User: How does a nanobody hold a site where greasy side chains, which favor burial, lie beside charged ones, which need water or a partner? The target is a PadR family transcriptional regulator from Flavobacterium, possibly a single domain of it.

Target sequence: MKPEEIISWIFLALGISSKNEAVGYERISQIADGINHAIPTHKEIQFSINWLISKNLVSKNDKKYSLSENGKILFSKSEIKSQILLSLWKELEHEIKLLNSDIA

Starting nanobody: QVQLQESGGGLVQAGGSLRLSCAASGSTTIIDLMGWYRQAPGKQREFVAISIDGLIDLAGSVKGRFTISRDNAKNTVYLQMNSLEPEDTAVYYCNVYDGNGKYWGQGTQVTVSA

The predicted pose of the binder on its target:
Amino acid sequence: MKPEEIISWIFLALGISSKNEAVGYERISQIADGINHAIPTHKEIQFSINWLISKNLVSKNDKKYSLSENGKILFSKSEIKSQILLSLWKELEHEIKLLNSDIA
Amino acid sequence: QVQLQESGGGLVQAGGSLRLSCAASGSTTIIDLMGWYRQAPGKQREFVAISIDGLIDLAGSVKGRFTISRDNAKNTVYLQMNSLEPEDTAVYYCNVYDGNGKYWGQGTQVTVSA
């Protein structure tokens, strides 16, 4: 999988799992497994979370994670376009690619 | 300990329909993910359908024929299978995550005859 595909996968898992409270890696991993039918590696989660924090899309509090205000805006923007899980994932990947190319 | 009770399998002619049910009990946490996988003889278990917090996905091979739905009050997920084909013949497994772990049902046999 390409980096943006992995990051968007983890972002989607976090966005779904952290709606009511911040969550740890185990909860993120469970939802990510449900999305892609494969358990993400610890490195995949760690890399994605670090990237998302660096872009102010994810907030860390006491070893738990949730979407930042900007992350919630991005997630909601993509949700409006689709209620289908795979389509939402592809929309988030598109947005992450735009952020990555803008920073270059 | 989450217990899963699957039902609705059986023998059906090609072109027919079946509705699978999976009721989850014994969870002390919110069940946010419920889904269906299947395994045909001599093949690996494969994804069929999933429901995560109101978002759904279906395997490409069953889109337009299968529908997944969920009754959150009963912690029950359904798989409506229409226009069944012999290639849909498999043991269908319910899958649930409840925040503490991943759980599988015992499986229910679906057999589609020509």
């Amino acid at each position: 999988m390409k980096p943006e595909e992995i990051i968007s996968w983890i972002f989607l898992a976090l966005g779904i799992s952290s709606k009511n409270e911040a969550v740890g890696y185990e909860r993120i991993s469970q939802i990510a497994d449900g999305i892609n039918h494969a358990i993400p590696t610890h490195k995949e989660i760690q890399f994605s979370i670090n990237w998302l924090i660096s872009k102010n899309l994810v907030s860390k509090n006491d070893k738990k994670y949730s979407l930042s205000e900007n992350g919630k805006i991005l997630f909601s923007k993509s949700e409006i376009k689709s209620q289908i899980l795979l389509s939402l994932w592809k929309e988030l990947e598109h947005e992450i690619k735009l952020l990555n190319s803008d920073i270059a | 300990q989450v217990q899963l009770q699957e039902s609705g399998g059986g023998l059906v002619q090609a072109g027919g329909s079946l509705r699978l049910s999976c009721a989850a009990s014994g969870s002390t946490t919110i069940i946010d993910l419920m889904g269906w996988y299947r395994q045909a003889p001599g093949k690996q278990r494969e994804f069929v359908a999933i429901s995560i917090d109101g978002l759904i996905d279906l395997a490409g091979s069953v889109k337009g024929r299968f529908t997944i739905s969920r009754d959150n009050a009963k912690n029950t997920v359904y798989l409506q299978m229409n226009s069944l084909e012999p290639e849909d013949t498999a043991v269908y497994y319910c899958n649930v995550y409840d925040g503490n772990g991943k759980y599988w049902g015992q499986g229910t046999q679906v057999t589609v005859s020509a």

Model: It has to match both kinds of chemistry across the target's helices and adjoining loops. All structures and outcomes here come from computer prediction, and none is confirmed by experiment. Each round edits the parent, the best design so far. Numbering runs sequentially along each chain, with no antibody scheme.

User: Round 1 changes the binder's Ile52 to Pro and Gly99 to Asn. What happens?

Model: Ile52, in CDR2, rests against target Ile16, Ile31 and Ile35, while Gly99, in CDR3, grazes target Arg27 and Gln30. The pair is predicted to impair binding. No reliable bound arrangement emerges, and this round alone cannot separate the two edits.

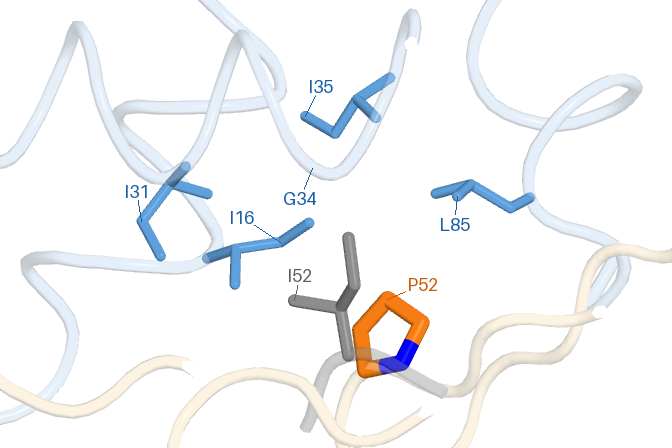
Binder Ile52 to Pro near target Ile16, Ile31 and Ile35, with the old side chain gray, the new one orange and target residues blue. Throughout, dashed lines are the polar contacts of just the one model drawn; the text follows the consensus of the predictions, so the two can differ.

User: What about Leu55 to Ser in CDR2?

Model: Leu55 nestles among target Ile16, Gln83, Leu85 and Leu88. Predicted binding is weaker with serine. The new geometry is uncertain, but a short polar side chain probably cannot cover this largely nonpolar patch.

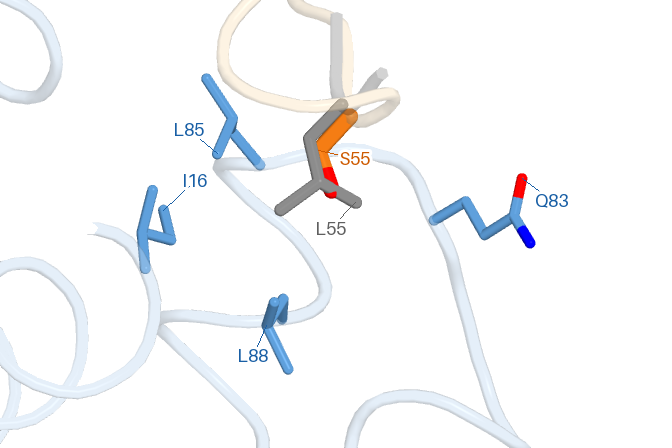
Leu55 to Ser beside target Ile16, Gln83, Leu85 and Leu88.

User: And Ile52 to Met?

Model: Ile52 meets the target's three clustered isoleucines, and replacing it is a predicted loss. There is no dependable pose to inspect. Methionine is also hydrophobic, so isoleucine's compact, branched shape may be what matters.

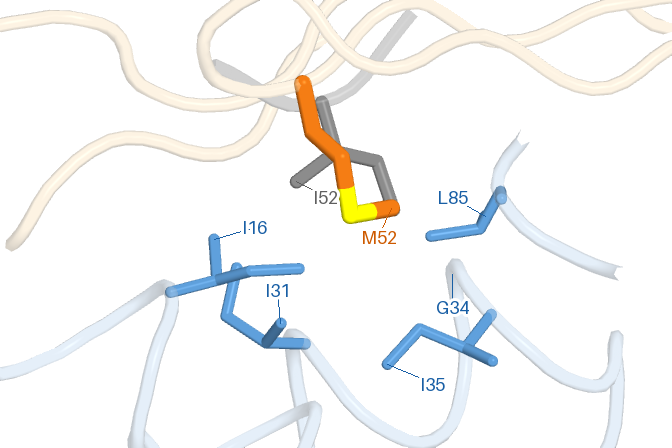
Ile52 to Met among target Ile16, Ile31, Ile35 and Leu85.

User: What does Asn100 to Glu do in CDR3?

Model: Asn100 only brushes target Gln30. Predicted binding is essentially unchanged, so the parent stays. Glutamate makes the same glancing contact, apparently finding no partner for its charge.

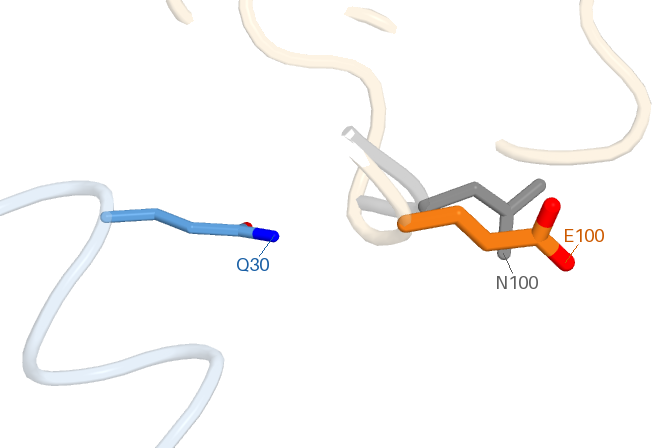
Asn100 to Glu near target Gln30.

User: How does Gly99 to Asn fare alone?

Model: Gly99 lies at the fringe of target Arg27 and Gln30. The edit is predicted to be neutral and is not kept. Asn99 hydrogen-bonds to Arg27, while binder Tyr97 gains target Gly34 and binder Ile52 loses target Ile35. This points to proline as the likely cause of the loss in round 1.

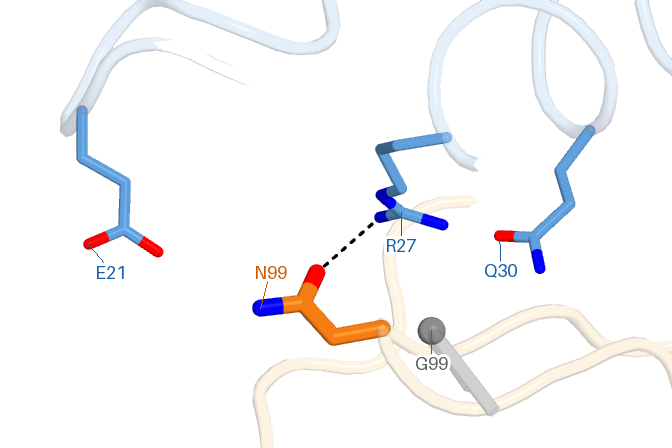
Gly99 to Asn with target Glu21, Arg27 and Gln30.

User: And Asn100 to Ser?

Model: Asn100 has just its faint contact with target Gln30. Predicted binding holds level, and the parent stands. Serine skims target Glu26 and Gln30, probably too lightly to matter.

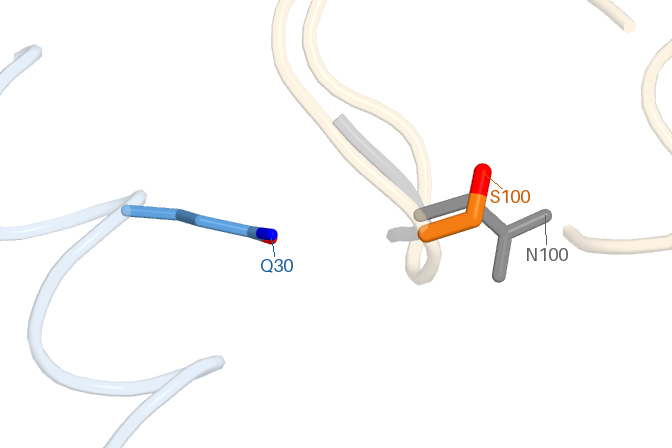
Asn100 to Ser beside target Gln30.

User: Round 7 changes Ile56 to Tyr in CDR2. What follows?

Model: Ile56 leans on target Ile84, and its backbone hydrogen-bonds to that of target Leu85. Tyrosine brings a predicted gain, and this design becomes the parent. Tyr56 keeps both interactions and adds packing and a backbone hydrogen bond with target Gln83, although binder Ile52 loses target Ile31 and Ile35. The broad ring plausibly covers more of the target loop and helps the backbones pair.

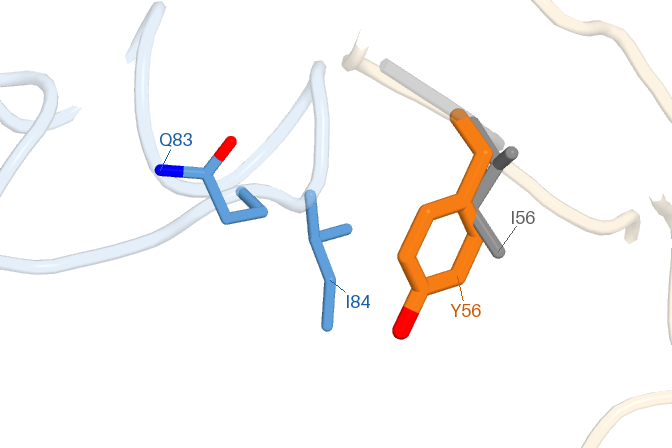
Ile56 to Tyr against target Gln83 and Ile84.

User: What about Tyr56 to Leu?

Model: Tyr56 lies along target Gln83 and Ile84, with backbone bonds to Gln83 and Leu85. Leucine is predicted to impair binding. Of those contacts, only the Leu85 bond survives, while binder Ile52 shifts from target Leu85 to Gly34 and Ile35. Hydrophobicity alone seems insufficient without a shape that reaches the loop.

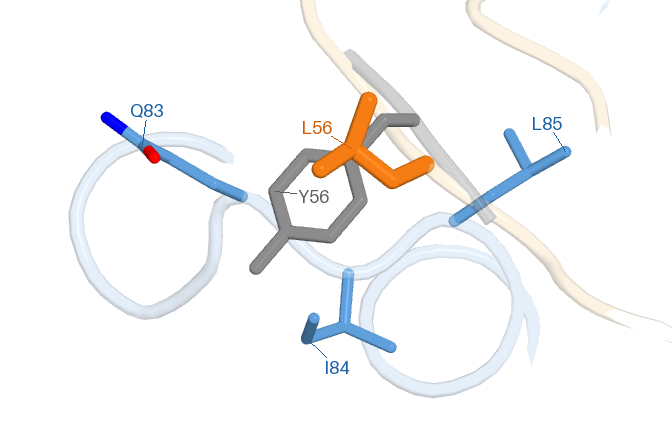
Tyr56 to Leu beside target Gln83, Ile84 and Leu85.

User: What comes of Asp32 to Ala with Asp53 to Glu?

Model: Both form salt bridges, Asp32 in CDR1 with target Arg27 and Asp53 in CDR2 with target Lys19. Predicted binding is about the same, and neither edit is kept. Ala32 has no lasting contact, Glu53 merely grazes target Ile16, and binder Ile52 picks up target Ile31 and Gly34. The bridges may be worth little because water competes for the charges, or the added packing may compensate.

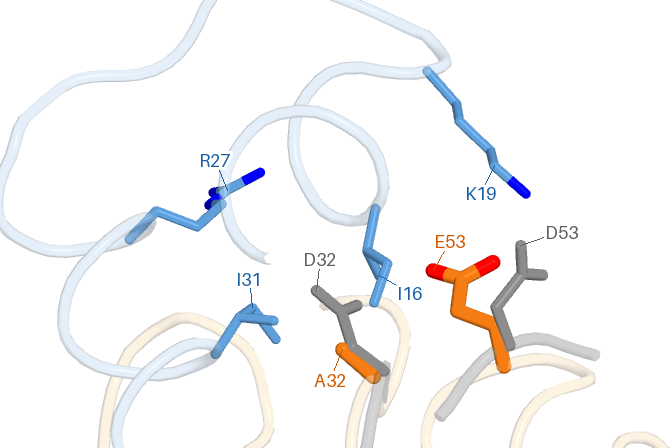
Asp32 to Ala and Asp53 to Glu with target Ile16, Lys19, Arg27 and Ile31.

User: And Leu55 to Lys?

Model: Leu55 occupies the patch formed by target Ile16, Gln83, Leu85 and Leu88. Predicted binding is stronger, so Lys55 joins Tyr56 in the parent. Lysine contacts the latter three and forms a salt bridge with target Glu79. Its long hydrocarbon stem probably supplies packing that serine could not, while its tip reaches the acid. The gain comes despite like charges lying close: Lys55 near target Lys19, and binder Asp53 near Glu79.

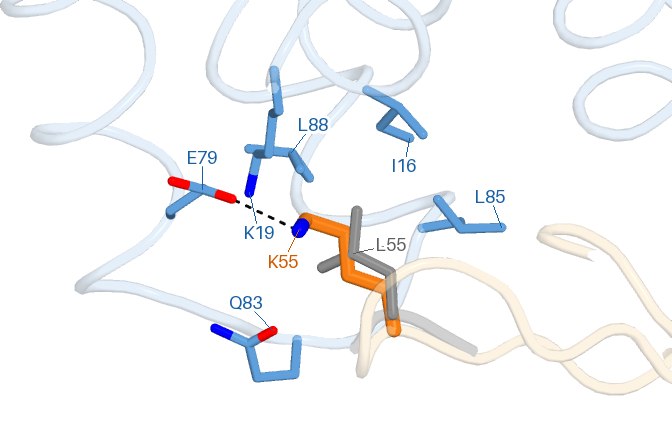
Leu55 to Lys among target Lys19, Glu79, Gln83, Leu85 and Leu88.

User: What does Gly99 to Asn do on this parent?

Model: Gly99 now just skirts target Arg27. Again no appreciable change is predicted, and glycine stays. Asn99 hydrogen-bonds to Arg27, perhaps only replacing a bond to water, and binder Ile50 loses contact with target Gly34.

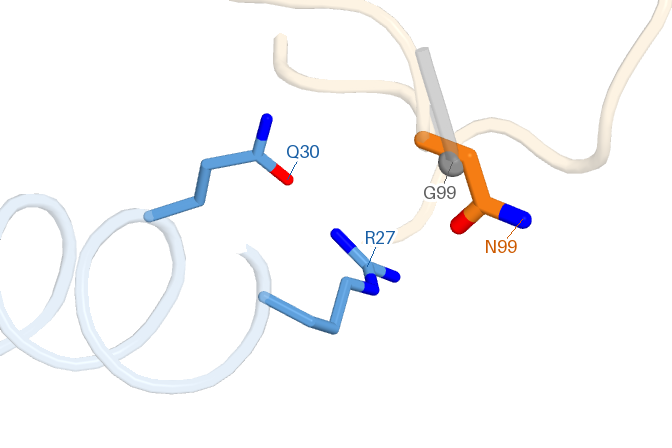
Gly99 to Asn near target Arg27 and Gln30.

User: And Gly99 to Ala?

Model: From the same marginal contact with target Arg27, the prediction is a tie with the parent, which is retained. Alanine brushes target Arg27 and Gln30, and binder Ile50 again leaves target Gly34. A methyl group presumably buries too little to count.

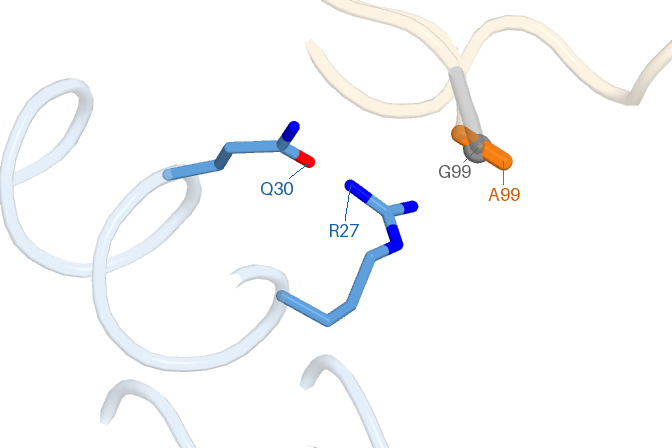
Gly99 to Ala beside target Arg27 and Gln30.

User: What about Gly99 to Glu?

Model: Glycine offers target Arg27 almost nothing, and with glutamate predicted binding scarcely moves, so the edit is dropped. Glu99 lies against Arg27 and makes a backbone hydrogen bond to target Gln30, but it also approaches target Glu21. Repulsion there may cancel any benefit.

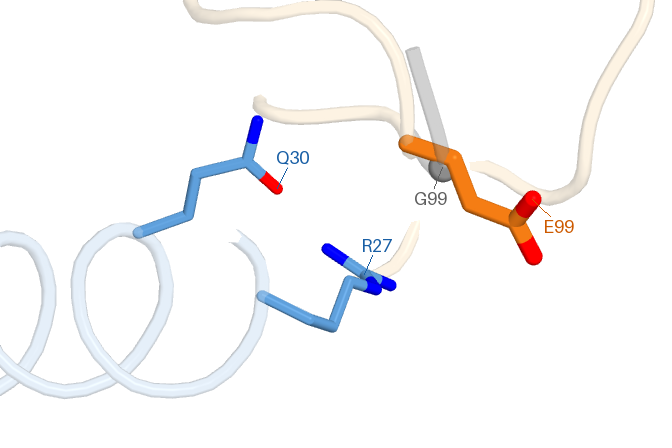
Gly99 to Glu with target Arg27 and Gln30.

User: Round 14 combines Tyr56 to Ser and Gly99 to Trp. How does it fare?

Model: Tyr56 covers target Ile84 and bonds to the backbone on either side, while Gly99 hardly reaches target Arg27. The result is a large predicted loss. Ser56 retains both backbone bonds but gives up the packing, and Trp99 settles against target Glu21 and Arg27. Losing the tyrosine ring is a plausible cause, consistent with the leucine result, but bulky tryptophan could also contribute.

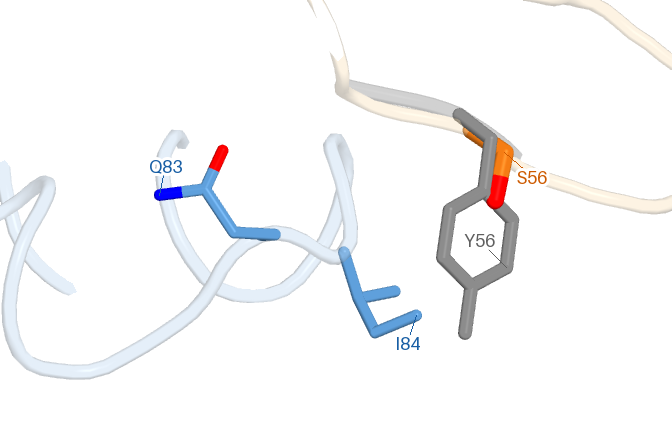
Tyr56 to Ser beside target Gln83 and Ile84.

User: And Asn100 to Arg?

Model: Asn100 still sits at the edge of target Gln30. Predicted binding is comparable, and the parent remains. Arginine only grazes target Glu26 and Gln30, while packing by binder Leu33, Ile50 and Ile52 is reshuffled. This position seems too peripheral for either charge to matter.

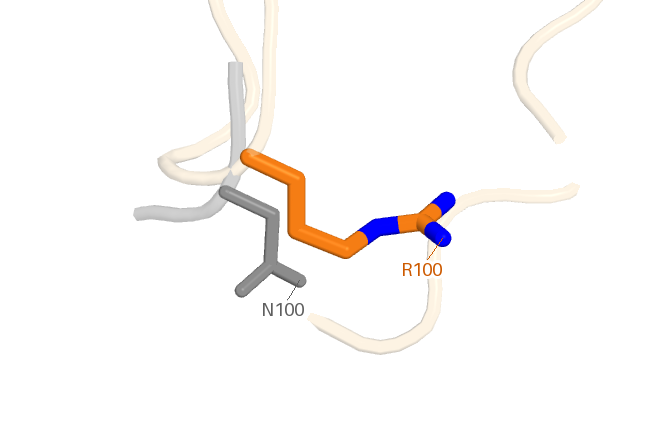
Asn100 to Arg, with no target residue near enough to draw.

User: What happens with Asp53 to His?

Model: Asp53 forms a salt bridge with target Lys19 but lies near target Glu79. The swap is predicted to make little difference and is not adopted. His53 rests on target Ile16, which binder Ile52 lets go, amid other packing shifts. Removing an attraction and a repulsion together may roughly balance out.

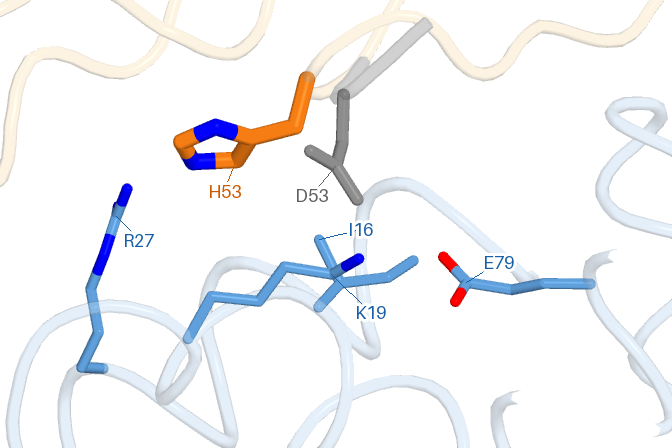
Asp53 to His among target Ile16, Lys19, Arg27 and Glu79.

User: And Asp32 to Thr with Asp57 to Asn?

Model: Asp32 pairs with target Arg27, and Asp57, in CDR2, touches target Leu85. Neither a gain nor a loss is predicted, so both aspartates stay. Thr32 hydrogen-bonds to Arg27, and Asn57 contacts target Leu85 and Leu86. Neutral polar groups appear able to stand in for these charges.

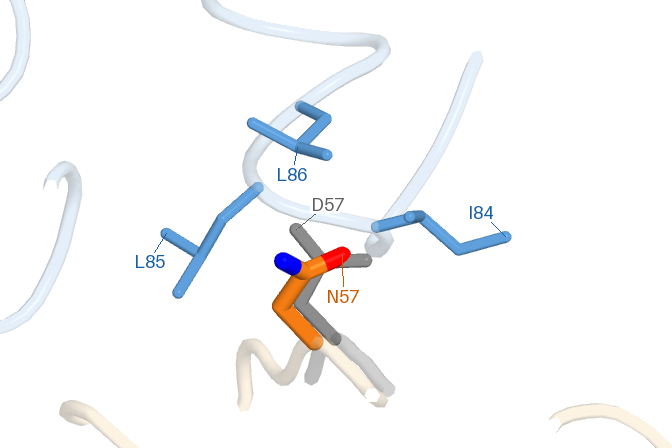
Asp57 to Asn near target Ile84, Leu85 and Leu86.

User: What about Asn100 to Gly with Lys102 to Arg?

Model: Asn100 skims target Gln30, and Lys102, also in CDR3, forms a salt bridge with target Asp33. Together the edits are predicted to improve binding, and both enter the parent. Arg102 keeps the bridge, and Gly100 only brushes target Glu26 and Gln30. Binder Leu33 and Ile52 shift their packing, and framework Tyr37 loses its hydrogen bond to target His37. Arginine's flat guanidinium may grip the carboxylate better, or glycine may relax the loop, but neither edit is tested alone and the contacts do not settle it.

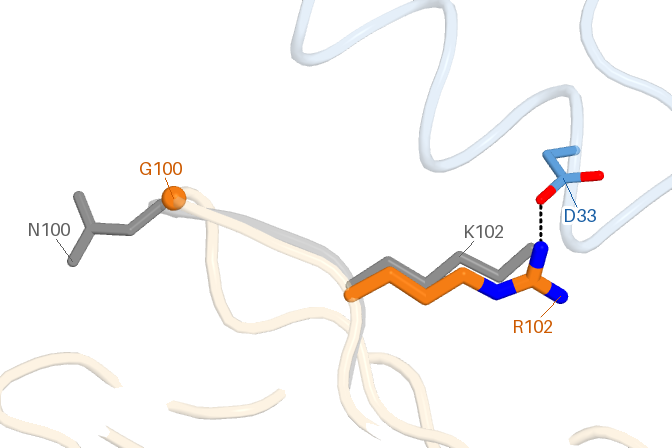
Lys102 to Arg and Asn100 to Gly with target Asp33.

User: How do Ile52 to Thr and Tyr56 to Glu fare together?

Model: Ile52 now meets target Ile31, Gly34 and Leu85, and Tyr56 lies along target Gln83 to Leu85. Predicted binding is far weaker, and no trustworthy pose results. Both edits put polar groups where nonpolar surface was packed, which probably costs contact, though their shares cannot be separated.

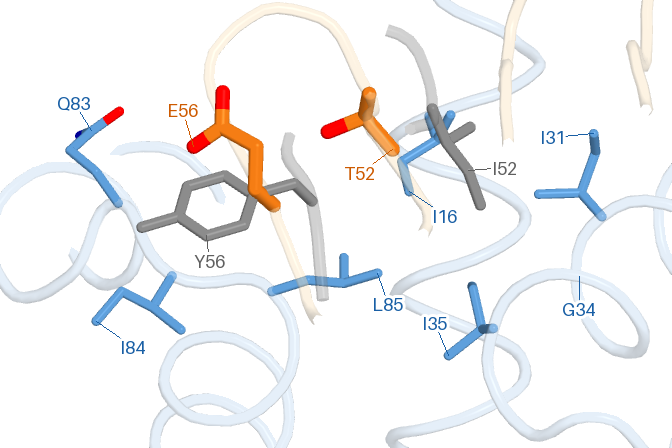
Tyr56 to Glu and Ile52 to Thr with target Ile31, Gly34, Gln83, Ile84 and Leu85.

User: Which design is best overall?

Model: It is the parent from round 18, carrying Leu55 to Lys, Ile56 to Tyr, Asn100 to Gly and Lys102 to Arg. Its predicted binding is far stronger than the starting design's, and its interface is modelled with confidence.

Final sequence: QVQLQESGGGLVQAGGSLRLSCAASGSTTIIDLMGWYRQAPGKQREFVAISIDGKYDLAGSVKGRFTISRDNAKNTVYLQMNSLEPEDTAVYYCNVYDGGGRYWGQGTQVTVSA

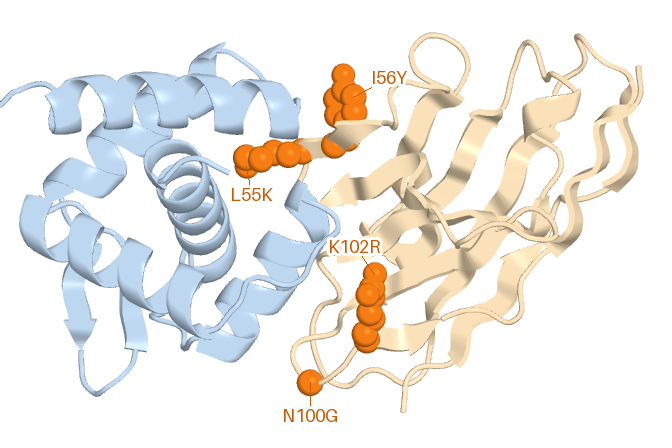
The whole final complex, with the target pale blue, the binder pale orange and side chains that differ from the start as orange spheres.

User: So what does this target want from a binder?

Model: The predictions favor an interface carried by CDR2. At binder position 56 they favor tyrosine, whose ring covers target Gln83 and Ile84 while its backbone pairs with Gln83 and Leu85. Position 55 suits a long side chain with a positive tip, crossing target Leu85 and Leu88 to reach Glu79. At position 52, branched, nonpolar isoleucine is preferred, next to target Ile31, Gly34 and Leu85.

In CDR3, the favored combination is Gly100 with Arg102, which joins binder Tyr97 in engaging target Asp33. Binder Leu33 and Phe47 add packing against target Ile31 and His37, though they and Tyr97 go untested. The single edits at positions 99 and 100 change little, and the acids at 32, 53 and 57 appear replaceable, so an extra polar contact need not mean stronger predicted binding.

The predictions argue against proline or methionine at 52, serine at 55 and leucine at 56. Small or charged replacements at 56 and threonine at 52 also look risky, although that evidence comes only from paired edits.